# Designing a minibinder for ribosomal protein L17

The starting design is a 92-residue minibinder modelled against 50S ribosomal protein L17 from Candidatus Woesebacteria.

Target sequence: MRKKVFGKKLGRNRKSRNILFRSLAKETISHGSIKTTKAKAKAVLPELERLIGFVKDNSLVARREALGKLGNDKKAADALFKKYGALASSRNSGYVRITNLAPRRGDSAEMVSLSWVEMPEEEKKKNENVPNKNKRN

Starting binder: EVRVFKIILEEEGKKPIEYFVRVSLDEDGWLQVRIIRKDGDEPDEFDIYFGPFGGELTEEAIERAKEVVENVIKELEKEFPSIVKAEFEEIN

Co-folded model of the target and the binder:
Amino acid sequence: MRKKVFGKKLGRNRKSRNILFRSLAKETISHGSIKTTKAKAKAVLPELERLIGFVKDNSLVARREALGKLGNDKKAADALFKKYGALASSRNSGYVRITNLAPRRGDSAEMVSLSWVEMPEEEKKKNENVPNKNKRN
Amino acid sequence: EVRVFKIILEEEGKKPIEYFVRVSLDEDGWLQVRIIRKDGDEPDEFDIYFGPFGGELTEEAIERAKEVVENVIKELEKEFPSIVKAEFEEIN
Repeated sequence: MRKKVFGKKLGRNRKSRNILFRSLAKETISHGSIKTTKAKAKAVLPELERLIGFVKDNSLVARREALGKLGNDKKAADALFKKYGALASSRNSGYVRITNLAPRRGDSAEMVSLSWVEMPEEEKKKNENVPNKNKRN
Repeated sequence: EVRVFKIILEEEGKKPIEYFVRVSLDEDGWLQVRIIRKDGDEPDEFDIYFGPFGGELTEEAIERAKEVVENVIKELEKEFPSIVKAEFEEIN
């Protein structure tokens, strides 16, 4: 007889959470690597894989679908297609890696790193060619 | 160092929805942006680290954090057309 009679969640809270997950996906595309909680990373991973699939397809239809998934954000869609072509071409799936991190202090949250299995070339060159500005002692 | 902001979303005929935003750097120089619902029974939380940005909260780091928050607000406005006004400002 007992079911979820009085424990139902508000539908608005679920919609707000889904919007926050889509925002997380856009930031991952923009920045290339992020840290977040494990639950959030698992929720966003399928969307990231789908978006790279559109880059691999690279048709007008795929570009329009990616744009729609990104909330019609042309800058985000352009960045997606410019930055991730090499990743999309290098394999057929498994574009995103989740790596466990130590629990966060304060609240012991399960934390992960969410990153692409191959980093964009721009980030590699930037890190290799920038000395630490002669700030060393 | 932590910078704190407030988001107020006004819905027609309803109590406003309020969020606190915390922007900080962690020990590895990663920028953290947290968006925390003020009065939720089940608080929604946006919690992301990206970087590195180094050891100081520069104007550029704060501007990037604000862009992240503004994008979240934009997505909320798209999904909740009853929102008629959104405010986003730093708290002293």

The binder's fourth strand pairs backbone to backbone with the target, joining binder Tyr49 to target Lys35. Binder Phe46 and Ile48 lie against the target helix carrying Leu20, Leu24 and Glu27, while the binder's own helix covers target Ile19 and forms salt bridges with target Arg22 and Lys26.

All structures and changes in binding here are computed, not measured. Each mutant is made from the best design so far and compared with it, and mutations always refer to the binder.

## 1. K15E

Binder Lys15 sits in a loop, without lasting target contact. Does the K15E mutant hold the target more tightly?

Seemingly yes: the predicted gain is large, and K15E is kept. Glutamate makes no lasting contact either, so contacts do not explain the result. Negative charge may simply suit a target rich in lysine and arginine.

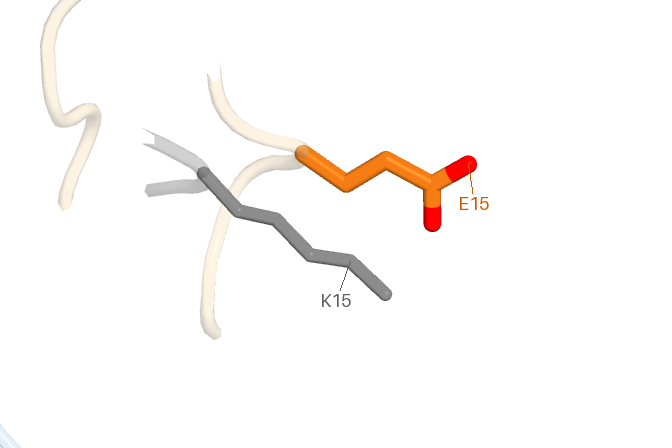
K15E, with no target residue near enough to draw; close-ups show old side chains in gray, new ones in orange and target residues in blue. Each close-up shows one of several predicted models, with close polar atoms joined by dashes; the text goes by what most predictions agree on, which may be fewer bonds.

## 2. K14Y and I48Y

Binder loop residue Lys14 grazes target Val5, and Ile48 rests against target Leu24, Glu27 and Ile34. Where does this mutant belong: stronger binder, weaker binder or no change?

Much weaker, by prediction, with no reliable placement on the target. Tyrosine may be too bulky for Ile48's niche, though either mutation could be responsible.

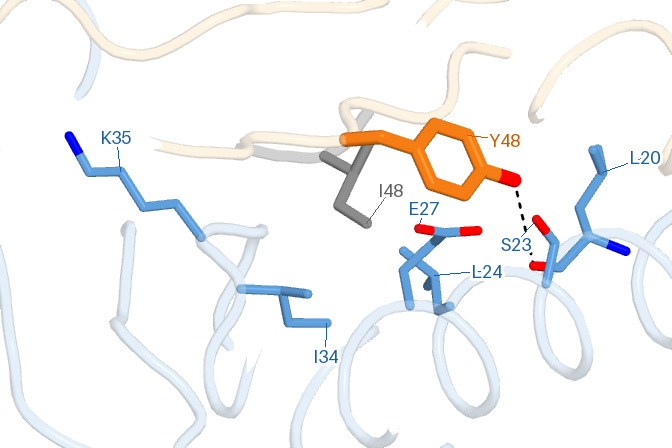
I48Y with target Leu20, Ser23, Leu24, Glu27, Ile34 and Lys35.

## 3. D47H and F50H

On the fourth strand, binder Asp47 makes a backbone hydrogen bond to target Thr36, touches Lys40 and forms a salt bridge with Arg104. Binder Phe50 leans on target His31. What happens to binding with histidine at both positions?

It likely falls sharply, and no dependable complex emerges. Losing a negative charge between basic target residues is a plausible cause, but so is replacing the greasy phenyl ring.

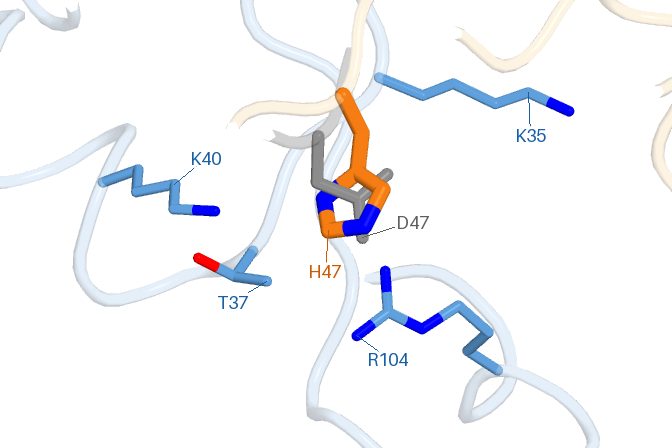
D47H with target Lys35, Thr37, Lys40 and Arg104.

## 4. I17V and F80M

Binder Ile17, on the second strand, contacts target Phe6. Binder loop residue Phe80 meets target Phe6, Asn13 and Ser16. Would these mutations tighten or loosen the grip?

Tighten it, the prediction says, and both are kept. Val17 only brushes target Phe6, and Met80 settles against target Lys15 and Ser16, although binder Glu79 loses its salt bridge to that lysine. Flexible methionine may fit the start of the target helix better, but the two effects cannot be separated.

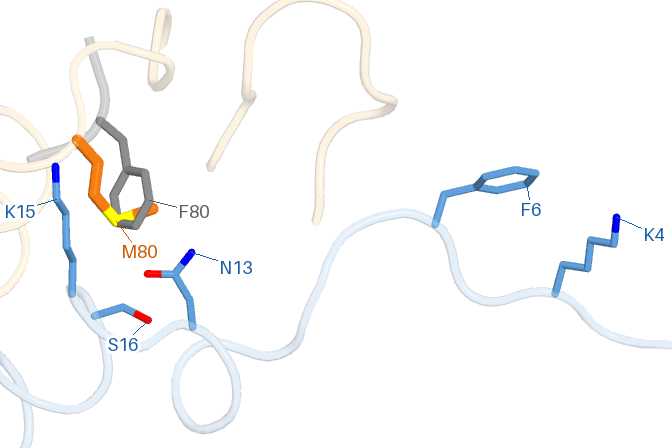
F80M with target Lys4, Phe6, Asn13, Lys15 and Ser16.

## 5. L9M and E42K

Binder Leu9, on the first strand, lightly touches target Leu10. Binder loop residue Glu42 forms salt bridges with target Lys9 and Arg12. Which word fits this mutant's binding, stronger or weaker?

Neither; predicted binding is about equal, and the pair is not kept. Both new side chains lack steady target contact. The lost salt bridges may be worth little because water competes for exposed charges.

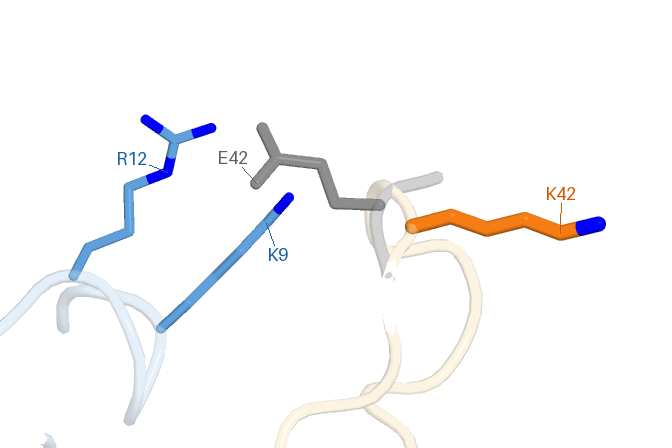
E42K with target Lys9 and Arg12.

## 6. E45P and V72I

Binder loop residue Glu45 touches target Lys9 and Leu10 and hydrogen-bonds to the backbone of Leu10 and Gly11. Binder Val72, on the helix, just reaches target Ile19, Leu20 and Ser23. Does this mutant hold on more tightly?

Seemingly yes; predicted binding improves, and both mutations carry forward. Pro45 rests on target Leu10, and Ile72 fits against target Leu20 and Ser23. Binder Leu9 also gains contact with target Leu10, and binder Glu11 with target Gly7 and the Lys8 backbone. Proline may stiffen the loop while isoleucine fills a gap, though neither is tested alone.

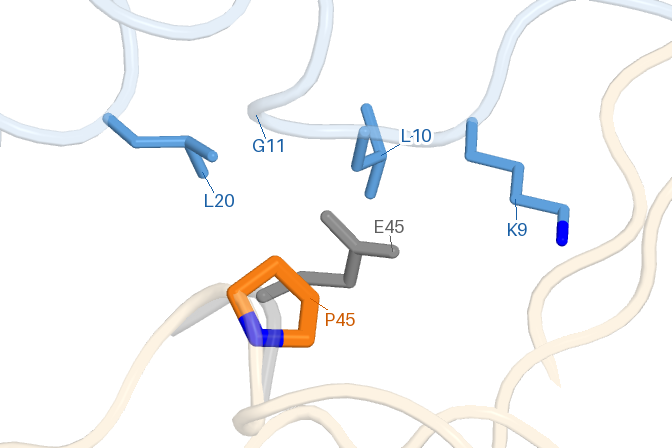
E45P with target Lys9, Leu10, Gly11 and Leu20.

## 7. R64L and L76A

On the binder helix, Arg64 forms a salt bridge with target Glu27 and a hydrogen bond with His31. Binder Leu76 nestles among target Leu10, Ser16 and Ile19. Is this a stronger binder, a weaker one or unchanged?

A far weaker one, as modelled. Leu64 touches target His31 without the polar bonds, and Ala76 scarcely reaches target Ile19. The binder shifts, and its Leu9 and Glu11 lose their recent contacts. Both the missing bonds and a hollow left by alanine could contribute.

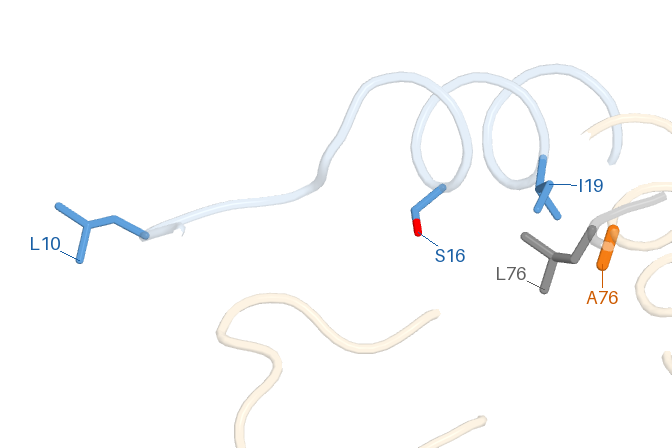
L76A with target Leu10, Ser16 and Ile19.

## 8. P52E and V68K

Binder loop residue Pro52 skims target Val130, and binder Val68, on the helix, skims target Ser23 and Glu27. What becomes of binding in this mutant?

It is expected to drop steeply. Lys68 gains a salt bridge to target Glu27 and a hydrogen bond to His31, while Glu52 grazes that histidine. Yet the binder shifts, and again its Leu9 and Glu11 lose contacts. The new bonds may come at the expense of overall fit, or the loop may need proline's rigidity.

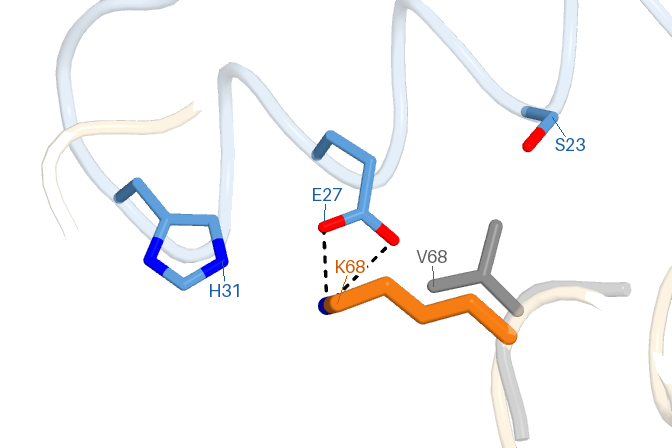
V68K with target Ser23, Glu27 and His31.

## 9. I48D

Binder Ile48 lies among target Leu24, Glu27 and Ile34. Would aspartate here tighten or loosen the grip?

Loosen it greatly, according to the prediction. Asp48 still touches target Leu24 and gains a hydrogen bond to Thr36 and a salt bridge to Lys40, but leaves Glu27 and Ile34. Those bonds probably cannot repay the loss of a snug hydrophobic side chain.

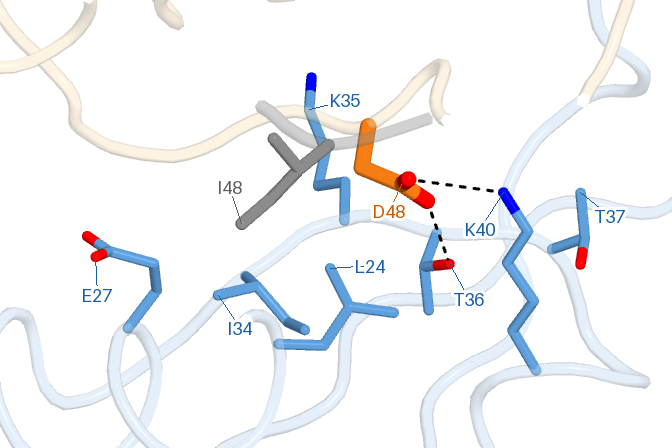
I48D with target Leu24, Glu27, Ile34, Lys35, Thr36, Thr37 and Lys40.

## 10. I72Q

Binder Ile72 presses against target Leu20 and Ser23. Is binding stronger or weaker with glutamine?

Predicted binding is much weaker, and the model finds no trustworthy arrangement for the complex. A polar amide is probably costly to bury against this largely hydrophobic face of the target helix.

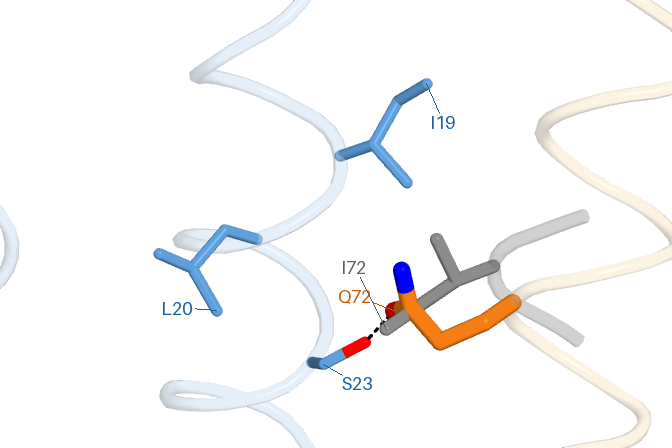
I72Q with target Ile19, Leu20 and Ser23.

## 11. I35F

Binder Ile35, on the third strand, makes glancing contact with target Leu10. Does the I35F mutant grip more tightly?

Seemingly not; its predicted grip stays similar, so isoleucine remains. Phe35 meets target Leu10 more fully, and binder Val17 and Met80 gain contact with target Lys9 and Lys8, respectively. The contacts do not explain the lack of benefit.

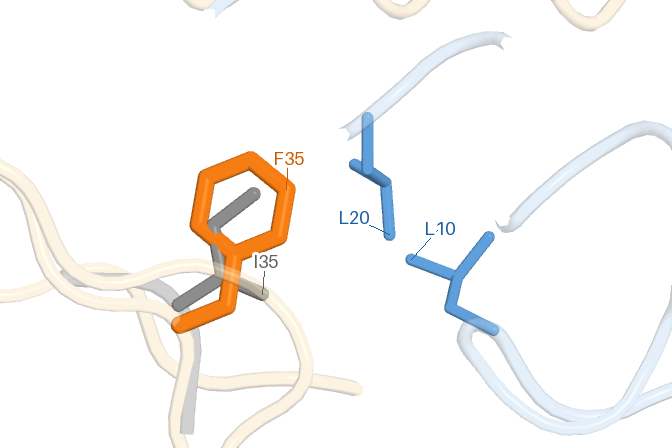
I35F with target Leu10 and Leu20.

## 12. R37Q and Y49L

Binder Arg37, on the third strand, brushes target Lys9. Besides its backbone pairing, binder Tyr49 lies against target Lys35 and Met111 and hydrogen-bonds to Arg104. Which fits this mutant: stronger binder, weaker binder or no change?

No real change is predicted, and neither mutation is kept. Gln37 grazes target Lys9 and Leu10. Leu49 loses target Met111 and Arg104 but retains its contact and pairing with Lys35, suggesting that the backbone matters more here than the ring.

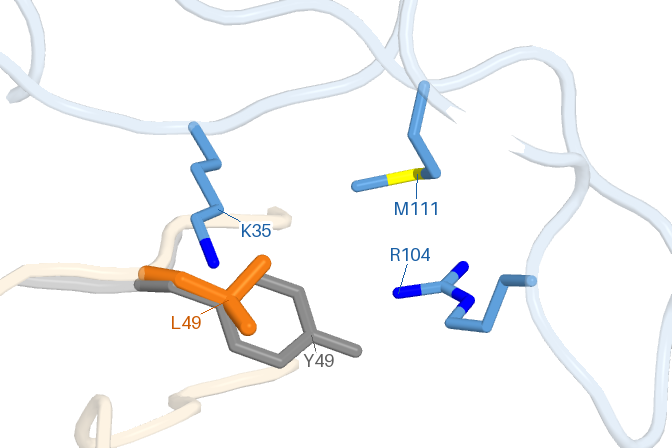
Y49L with target Lys35, Arg104 and Met111.

## 13. E1G

Binder Glu1, at the start of the chain, has no lasting target contact. What happens to binding with glycine?

It likely stays put, and the mutation is set aside. Glycine makes no steady contact either, so this terminus probably contributes little.

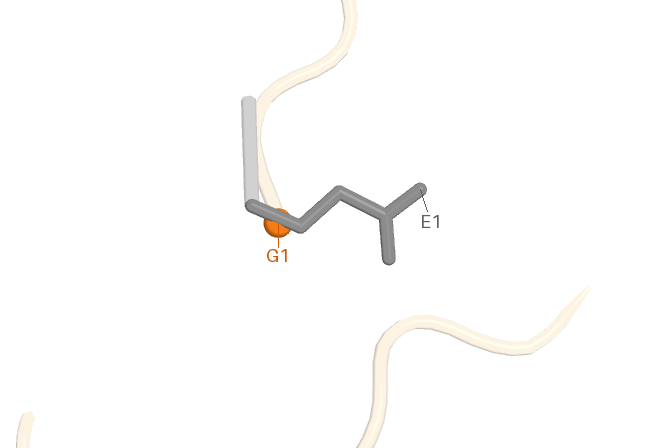
E1G, with no target residue close enough to draw.

## 14. E60L and I72M

On the binder helix, Glu60 makes no regular target contact, while Ile72 meets target Leu20 and Ser23. Would this pair tighten or loosen the grip?

Neither, by prediction, so it is not adopted. Leu60 stays clear of the target, while Met72 keeps isoleucine's partners and adds target Ile19. Together with the glutamine result, this suggests that position 72 needs hydrophobic character more than one exact shape.

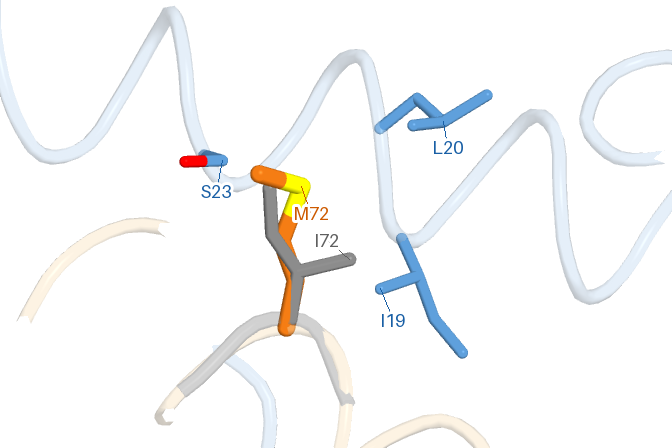
I72M with target Ile19, Leu20 and Ser23.

## 15. K14I

Binder Lys14 now runs along target Val5, Phe6 and Gly7. Is the K14I mutant's binding stronger or weaker?

Neither; it is computed to be about equal, and lysine stays. Ile14 touches only target Val5. Binder Glu11 and Glu15 lose hydrogen bonds to the target backbone, while binder Val68 gains contact with target Glu27. This edge seems adaptable, which hints that I48Y was the costlier mutation in mutant 2.

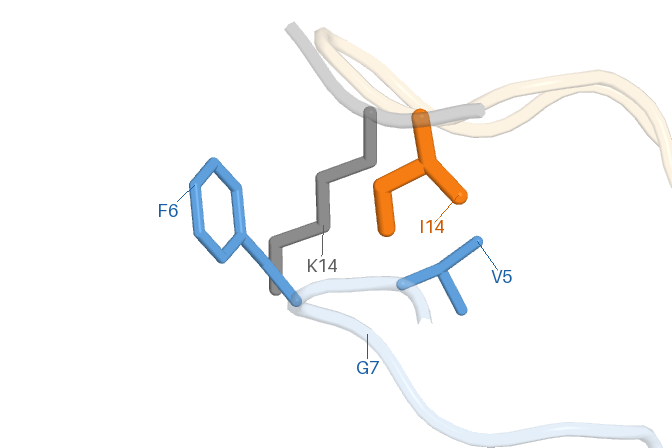
K14I with target Val5, Phe6 and Gly7.

## 16. G51Y and L76K

Binder loop residue Gly51 just reaches target His31, and binder Leu76 sits among target Leu10, Ser16 and Ile19. Does this mutant hold on more tightly?

Seemingly not; its predicted grip loosens drastically, with no credible binding arrangement. Lysine would bring positive charge into a greasy patch on a basic target, and tyrosine could crowd or strain the glycine loop. Either might account for the loss.

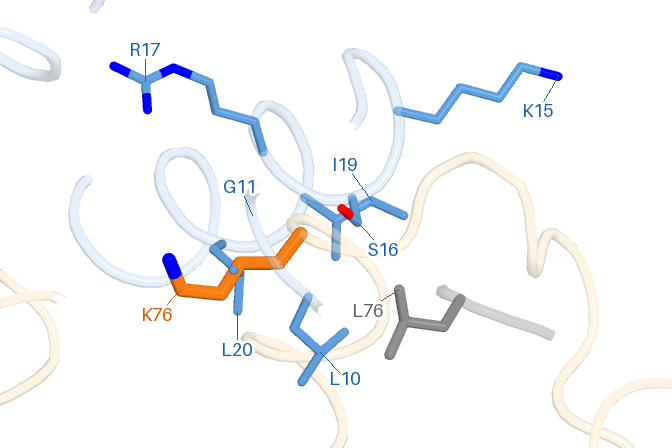
L76K laid onto the earlier design's pose, with target Leu10, Gly11, Lys15, Ser16, Arg17, Ile19 and Leu20.

## What this target wants from a binder

The best design overall is mutant 6, carrying K15E, I17V, E45P, V72I and F80M. It is predicted to bind far better than the start, with a confidently modelled interface.

Final binder: EVRVFKIILEEEGKEPVEYFVRVSLDEDGWLQVRIIRKDGDEPDPFDIYFGPFGGELTEEAIERAKEVVENIIKELEKEMPSIVKAEFEEIN

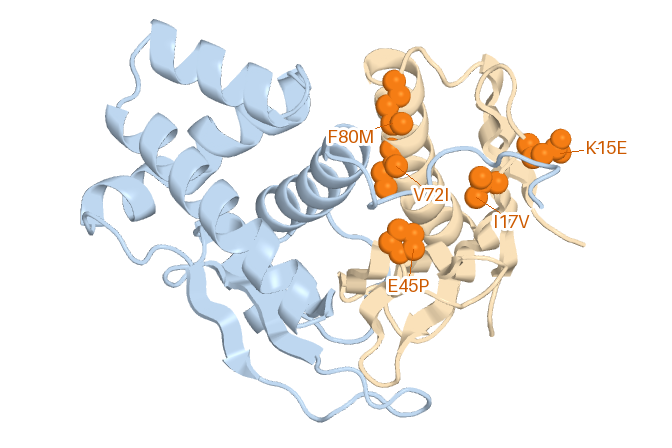
The final complex, with the target in pale blue, the binder in pale orange and side chains that differ from the start as orange spheres.

The predictions favor a hydrophobic centre. The evidence is clearest for isoleucine at binder position 48, against target Leu24 and Ile34, and isoleucine or methionine at 72, against target Leu20. Binder Phe46, never varied, shares this surface. Binder Leu76 also looks worth keeping, though it changed only alongside other residues. Position 49 supplies backbone pairing with target Lys35 and appears to accept tyrosine or leucine.

Around the centre, the predictions favor glutamate at binder position 15, whose backbone pairs with target Val5 and Gly7 in the final model. Less certainly, they support binder Pro45 against target Leu10, Met80 against target Lys15 and Ser16, Asp47 facing target Arg104, and Arg64 facing target Glu27.

They argue against polar or charged side chains in the hydrophobic centre, and possibly against extra bulk at 48 or a small residue at 76. A new salt bridge is no guarantee of better predicted binding when it disturbs the fit.